# Fitting an antibody to a YCII-related domain

How does an antibody grip a surface where oily side chains, charged groups and exposed backbone lie side by side? This site on a YCII-related domain-containing protein from Actinomycetes spreads all three across helices, strands and loops. A binder must displace water from them and offer suitable partners in return.

Target sequence: MRYLVTLKVTAQPDGPPPADLMDAIMKLGQEATESGSLLDTGGLAPSSEGARVEISGGRLIVSDGPFAEAKEMISYALYEVRSKEEAVEWASRFVRLHRDLWPGWEGEADVLRLFGPADFAPPA

Starting antibody Fv: VH: EVQLVQSGAEVKKPGASVKVSCKASGYTFAGYRMHWVRQAPGQGLEWIGGIKPRLRETFYRRKFQGRVTMTADTSTSTVYMELSSLRSEDTAVYYCARGLVFFPNVLAYWGQGTLVTVSS VL: DVQVTQSPSSLSASVGDRVTITCRSSQSLKSTLGFNLLSWYLHKPGKAPQLLIYEASTRASGVPDRFSGSGSGTDFTLTISSLQPEDFATYYCQQGYGSPITFGQGTKVEIK

In silico complex, binder last:
């Protein structure tokens, strides 16, 4: 099963990430990659570099960022795991490292099931 | 130990194609982005493009779009870069380089380089 | 495209000298996670490039303490505190923030 994990940061201390946090997240990422669980990951540019496309009242509206969201998605990870609980554990390990090694950091990871074409096939 | 071992030097005529291989060992091949970088004589380093082997996703610098093809063979842990319609200015040393998981554009491990000479 | 420009293009120095090389980006390299996506490489003729510093200031494994990186946003510096004989090489900065990846023009450090 594939899960998309998105990270949103609501409070980030000034300055660069601590060296011990960088070391720990690199080791966690390597572990997830070597096990075949982590398929892809990436960081997002700020929403000020992005755009929104929406239908409102039947009209197409395109607007440039930044978006007025309180929480901005800043990264994603794509996992191949056996269950939602496995994906939650990977996400939990990641956010706990930030809590433990970067005082003042606050954020959340959404764990979302990702469906492929085979998931839409009729039942046998 | 992470190692990247490239194929040997090539001599080609203008208009031909060259295919350089990069065999990886010491890590889970499919899990890391692989890049190709070249250096022409007397010039700096120039990024050509890269590949995500597991997703088979490629990305090329615009000036090479249409002339470069990158492929990966997970059964042999080997990445290939093919450059077609060769010109004399394509004479360079070509390097493969592996990224990091969270910093895939950090070129942490490099192959030994492959000299490609394009001459009449 | 994001451009990075090094200064100086070359310098002459003696063993034991303190050497400083600068790299300036055409736009901020700071990610939303707070990383400055700027790396430094050492390159000697006939050898593959070697990663020295990534994330502006993080020393790669096995790189001696005399190499340090600093800076944020658009302005970055590589410092060699006491130049050694094996440090005579060309140095490149590289941004990994945008596509395409781009390198500085290089700084050749020559023996005086």
């Amino acid at each position: 099963m594939r899960y998309l994990v998105t990270l949103k940061v609501t409070a980030q201390p000034d300055g660069p990430p601590p060296a011990d946090l960088m070391d720990a997240i690199m080791k966690l990422g390597q572990e997830a990659t070597e096990s075949g669980s982590l398929l892809d990951t990436g960081g997002l540019a700020p929403s000020s570099e992005g755009a929104r496309v929406e239908i409102s009242g039947g009209r197409l509206i395109v607007s440039d960022g930044p978006f007025a969201e309180a929480k901005e998605m800043i990264s994603y990870a794509l996992y191949e795991v056996r269950s939602k609980e496995e994906a939650v554990e990977w996400a939990s390990r990641f956010v706990r490292l930030h809590r433990d090694l970067w005082p003042g950091w606050e954020g959340e990871a959404d764990v979302l099931r990702l469906f492929g074409p085979a998931d839409f096939a009729p039942p046998a | 130990e992470v190692q990247l071992v490239q194929s040997g030097a090539e001599v080609k005529k203008p208009g031909a194609s060259v295919k350089v291989s990069c065999k990886a060992s010491g890590y889970t091949f499919a899990g890391y982005r692989m890049h190709w970088v070249r250096q022409a004589p007397g010039q700096g380093l120039e990024w050509i493009g890269g590949i995500k082997p597991r997703l088979r996703e490629t990305f090329y610098r615009r000036k090479f779009q249409g002339r470069v093809t990158m492929t990966a063979d997970t059964s042999t842990s080997t990445v290939y870069m093919e450059l077609s319609s060769l010109r004399s200015e394509d004479t360079a040393v070509y390097y493969c380089a592996r990224g990091l998981v969270f910093f895939p554009n950090v070129l942490a491990y490099w192959g030994q380089g492959t000299l490609v000479t394009v001459s009449s | 495209d994001v451009q990075v420009t090094q200064s100086p293009s070359s310098l002459s120095a003696s063993v034991g000298d303190r050497v400083t090389i600068t790299c300036r980006s055409s736009q901020s390299l700071k990610s939303t996670l707070g990383f400055n996506l700027l790396s430094w490489y050492l390159h000697k003729p006939g050898k593959a490039p070697q990663l020295l510093i990534y994330e502006a200031s993080t020393r790669a494994s096995g790189v001696p303490d005399r190499f340090s990186g600093s800076g944020s946003g658009t302005d970055f510096t590589l410092t060699i505190s006491s130049l050694q004989p094996e440090d005579f090489a060309t140095y490149y900065c590289q941004q990994g923030y945008g596509s395409p990846i781009t390198f500085g023009q290089g700084t050749k450090v020559e023996i005086k």

All structures and outcomes here are computed rather than measured, so real binding may differ. Numbering is sequential along each chain. Antibody residues are marked heavy or light, and unmarked residues belong to the target. Each step is compared with the reference, the best design so far.

## Step 1: heavy L100P/light F35I

Which way does heavy L100P/light F35I shift affinity?

Prediction: Neither way; affinity is likely unchanged.

Proline in CDR-H3 rests against M26 as leucine does, and isoleucine in CDR-L1 keeps phenylalanine's partners, P17 and M22. Nonpolar contact seems to survive both swaps. Neither is kept.

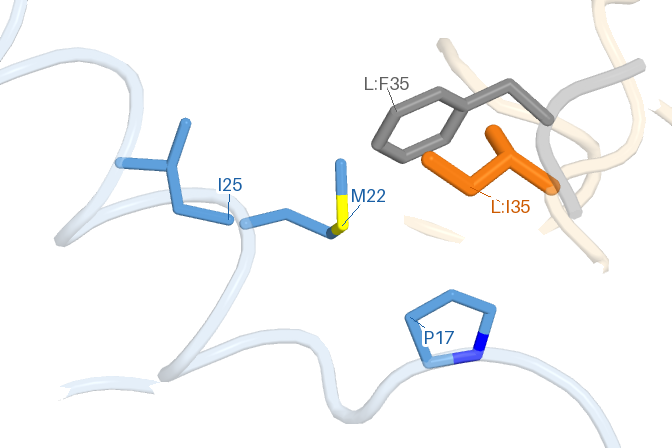
Light F35I with target P17, M22 and I25, showing the old side chain in gray, the new in orange and target residues in blue. Each close-up shows one of several predicted models, with close polar atoms joined by dashes; a bond that most other predictions lack is treated as absent in the text.

## Step 2: heavy G31M/light Y54E

What is the likely effect of heavy G31M/light Y54E?

Prediction: Likely a large loss in binding.

Heavy G31 in CDR-H1 grazes T33, and light Y54 in the framework grazes M22. The variant cannot be placed reliably on the target, so contacts cannot say whether added bulk or added charge is responsible. The reference stands.

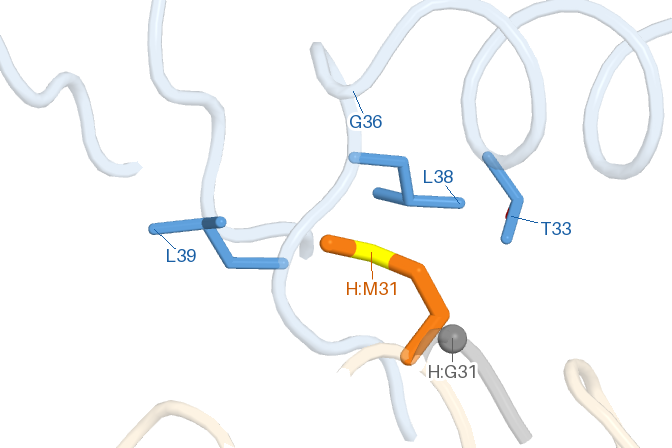
Heavy G31M with target T33, G36, L38 and L39.

## Step 3: heavy V101Y/light Y97I

Does heavy V101Y/light Y97I bind better or worse than the reference?

Prediction: Much worse; expected binding drops sharply.

Heavy V101 in CDR-H3 lies against G29 and T33, while light Y97 in CDR-L3 only brushes E49. No dependable complex emerges afterward. Tyrosine may be too large so near the helix, but neither mutation is isolated. Both are dropped.

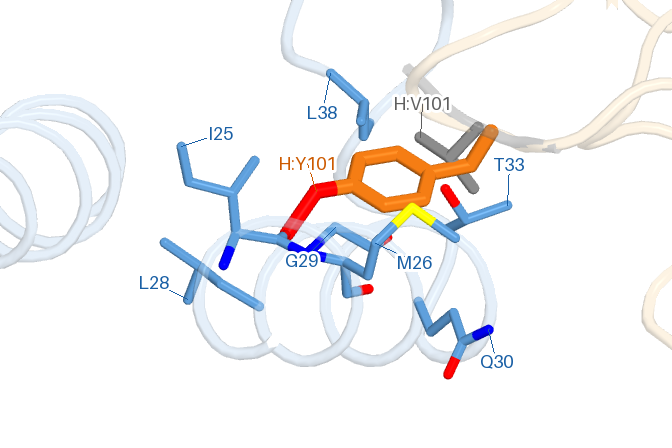
Heavy V101Y with target residues including G29, T33 and L38.

## Step 4: heavy G31T

In which direction does heavy G31T move affinity?

Prediction: Downward; affinity likely falls a long way.

Replacing the glycine beside T33 is enough to leave the binding geometry uncertain. This position may lack room for a side chain or need glycine's backbone flexibility, and either would also fit step 2. Glycine stays.

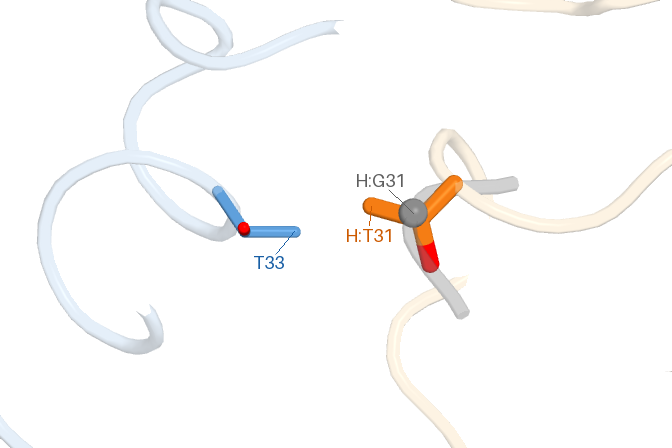
Heavy G31T with target T33.

## Step 5: heavy Y27R/light Y97H

What should you expect from heavy Y27R/light Y97H?

Prediction: Likely no real change in binding.

In CDR-H1, arginine turns a glancing contact with E34 into a salt bridge, but heavy T28 loses its hydrogen bonds to that glutamate. The effects may cancel. Light H97 has no lasting contact where tyrosine brushes E49. The reference is unchanged.

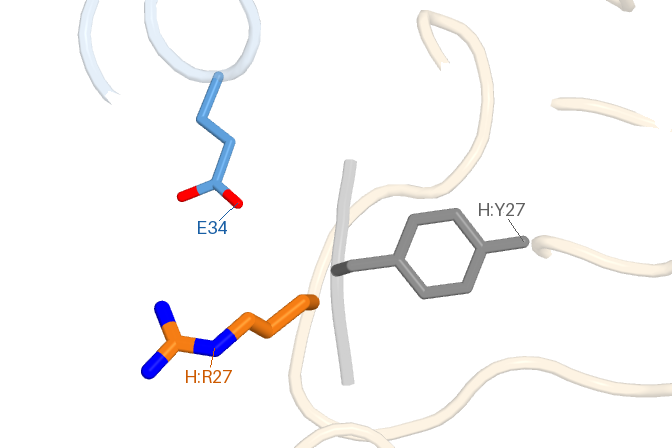
Heavy Y27R with target E34.

## Step 6: heavy L55N/light S31D

Would heavy L55N/light S31D bind better or worse?

Prediction: Better; modelled binding improves.

Heavy L55 in CDR-H2 presses against D40, whereas asparagine makes no persistent contact. Light position 31 in CDR-L1 has none before or after. Removing an oily group from beside a carboxylate may help, though this pair cannot assign credit. Both mutations enter the reference.

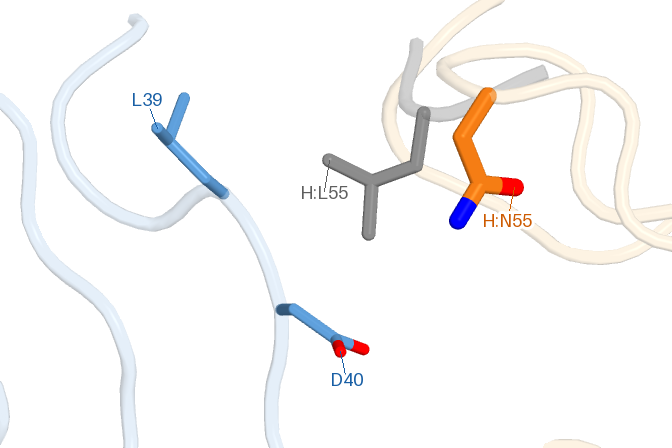
Heavy L55N with target L39 and D40.

## Step 7: heavy L100D

Which way does heavy L100D shift affinity?

Prediction: Upward; affinity likely rises greatly.

Leucine touches only M26. Aspartate keeps that contact and hydrogen-bonds to Q30, whose amide suits a carboxylate. Nearby, heavy F102 trades M26 for L38 and F94, and heavy F103 gains I25. A polar anchor may seat the whole loop better. The mutation is carried forward.

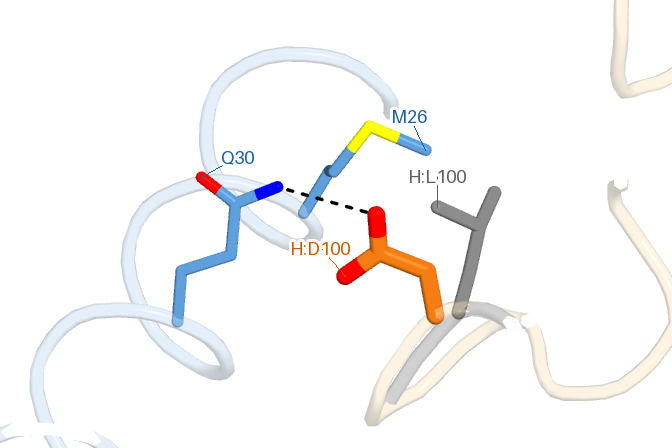
Heavy L100D with target M26 and Q30.

## Step 8: heavy V101I/V106I

What is the likely effect of heavy V101I/V106I?

Prediction: Likely about the same binding.

Heavy I101 keeps G29 and T33 and exchanges L38 for Q30, while heavy I106, also in CDR-H3, stays peripheral. The extra carbons seem only to redistribute contacts. Both valines remain.

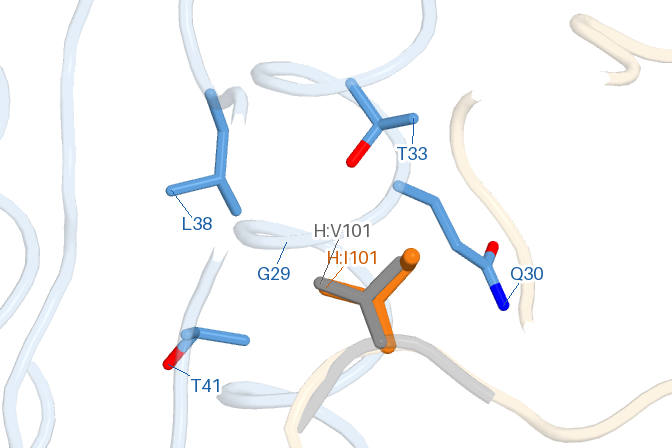
Heavy V101I with target G29, Q30, T33, L38 and T41.

## Step 9: heavy D100L/light T32I

Does heavy D100L/light T32I bind better or worse than the reference?

Prediction: Much worse; computed binding falls steeply.

Leucine gives up the hydrogen bond to Q30. In CDR-L1, isoleucine keeps I74 but loses threonine's hydrogen bond to the L44 backbone and its contacts with A45 and P46. Undoing step 7 could explain the loss, though the light mutation may contribute. Neither is retained.

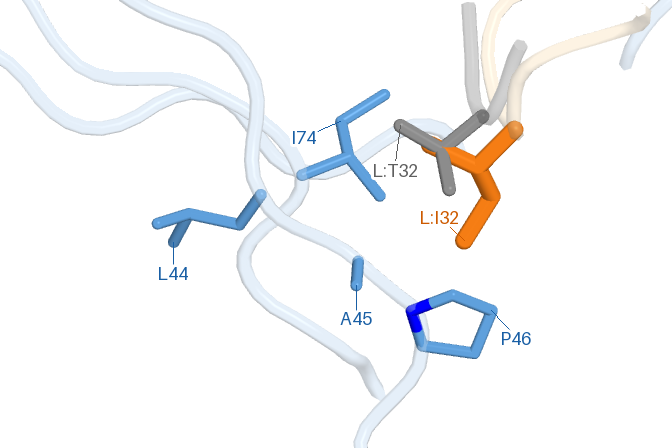
Light T32I with target L44, A45, P46 and I74.

## Step 10: light T32F

In which direction does light T32F move affinity?

Prediction: Neither; affinity likely holds steady.

Phenylalanine loses the L44 hydrogen bond and the I74 contact, but lies across L44, A45 and P46. Its broad ring may compensate, and the hydrogen bond appears dispensable. The reference keeps threonine.

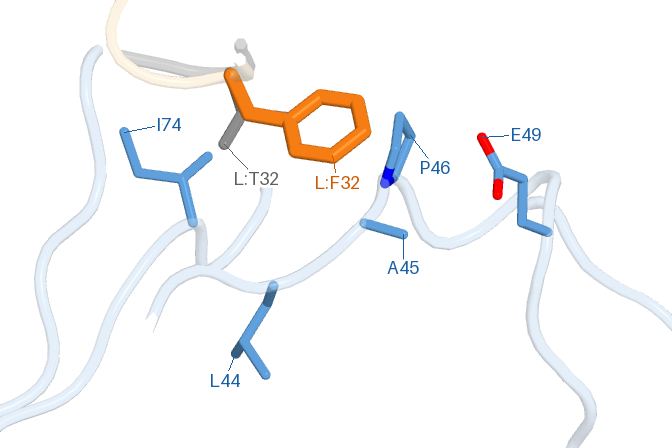
Light T32F with target L44, A45, P46, E49 and I74.

## Step 11: heavy K52R

What should you expect from heavy K52R?

Prediction: Likely no real change in binding.

Lysine and arginine each form a salt bridge from CDR-H2 to D40, suggesting that either positive group serves. Lysine stays.

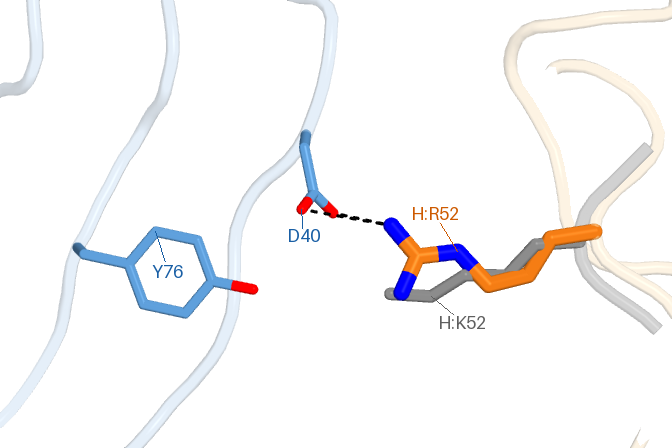
Heavy K52R with target D40 and Y76.

## Step 12: heavy Y32F

Would heavy Y32F bind better or worse?

Prediction: Far worse; expected binding drops heavily.

Heavy Y32 in CDR-H1 leans on T33 and hydrogen-bonds to E34. Without its hydroxyl, the ring only skims Q30 and T33. Hydrogen bonds from heavy T28 to E34 and heavy D100 to Q30 also vanish, so the hydroxyl may steady a wider network. Tyrosine remains.

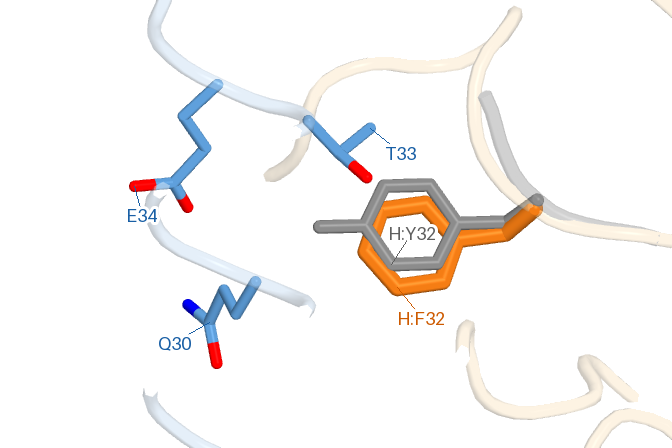
Heavy Y32F with target Q30, T33 and E34.

## Step 13: heavy N55L

Which way does heavy N55L shift affinity?

Prediction: Downward; affinity likely drops sharply.

Where asparagine has no regular partner, leucine brushes D40, and heavy D100 loses its packing against Q30. These small changes hardly explain so large an effect, though leucine may hinder the hydration of D40. The reversal suggests that heavy L55N matters in step 6, and asparagine stays.

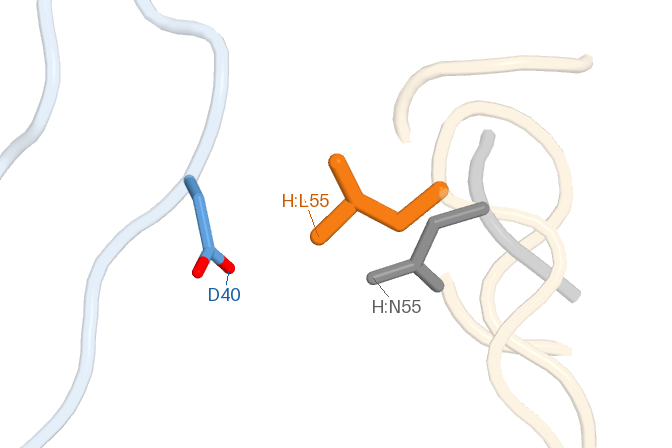
Heavy N55L with target D40.

## Step 14: light T32N/L33D

What is the likely effect of light T32N/L33D?

Prediction: Likely little difference in binding.

Asparagine preserves the L44 hydrogen bond and the P46 and I74 contacts, losing A45. Aspartate touches I74 as leucine does. This stretch of CDR-L1 seems to accept polar replacements, but neither is adopted.

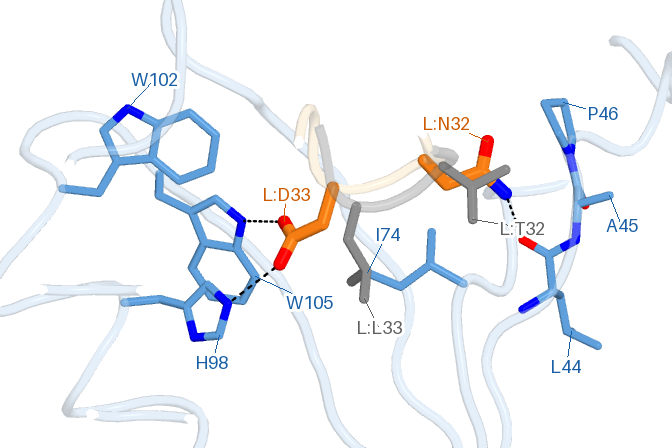
Light T32N/L33D with target residues including L44, A45, P46 and I74.

## Step 15: light F35W

Does light F35W bind better or worse than the reference?

Prediction: Better; modelled binding improves.

Tryptophan meets the same residues as phenylalanine: P17, M22 and I25. With no new partner to explain the gain, one inference is that the larger ring covers this nonpolar patch more fully. The mutation is kept.

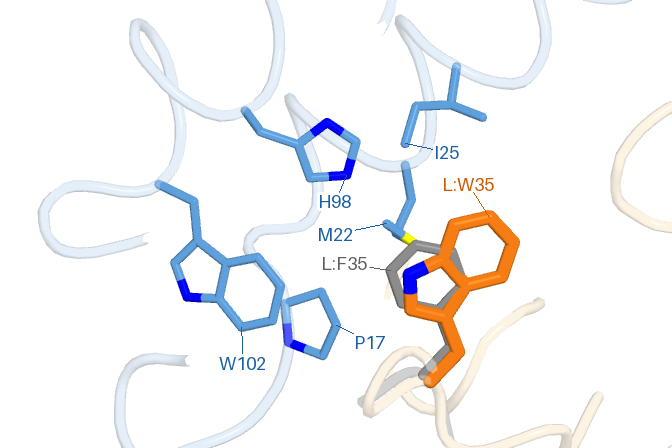
Light F35W with target P17, M22, I25, H98 and W102.

## What this target wants

The best design carries heavy L55N/L100D and light S31D/F35W. It is predicted to bind far better than the start, with a confidently modelled interface.

Final sequence: VH: EVQLVQSGAEVKKPGASVKVSCKASGYTFAGYRMHWVRQAPGQGLEWIGGIKPRNRETFYRRKFQGRVTMTADTSTSTVYMELSSLRSEDTAVYYCARGDVFFPNVLAYWGQGTLVTVSS VL: DVQVTQSPSSLSASVGDRVTITCRSSQSLKDTLGWNLLSWYLHKPGKAPQLLIYEASTRASGVPDRFSGSGSGTDFTLTISSLQPEDFATYYCQQGYGSPITFGQGTKVEIK

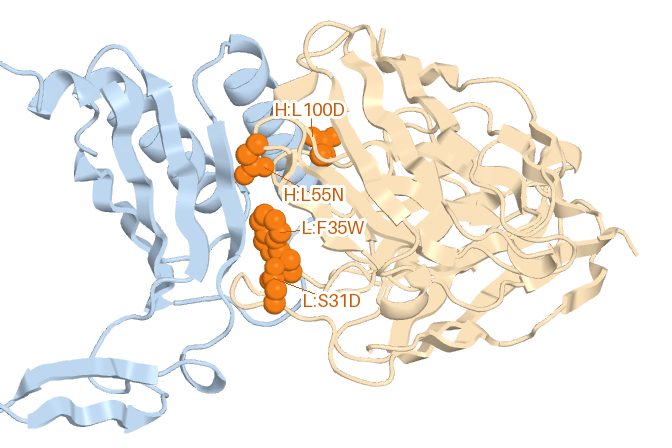
The final complex, with the target in pale blue, the binder in pale orange and side chains that differ from the start as orange spheres.

The predictions favor a nonpolar core with polar anchors. Heavy F102, heavy F103 and light W35 supply aromatic rings around I25 and its neighbors, with tryptophan preferred to phenylalanine at the light position. Heavy D100 hydrogen-bonds to Q30, while heavy T28 and the hydroxyl of heavy Y32 engage E34. Near D40, lysine or arginine serves at heavy 52, and asparagine is favored at heavy 55. Light 32 and 33 tolerate some variety, and light S31D is never tested alone.

The predictions also favor keeping glycine at heavy 31 and, less certainly, valine or isoleucine at heavy 101. They argue against removing the hydroxyl of heavy Y32, and against leucine at heavy 55 or 100, where the target presents polar groups.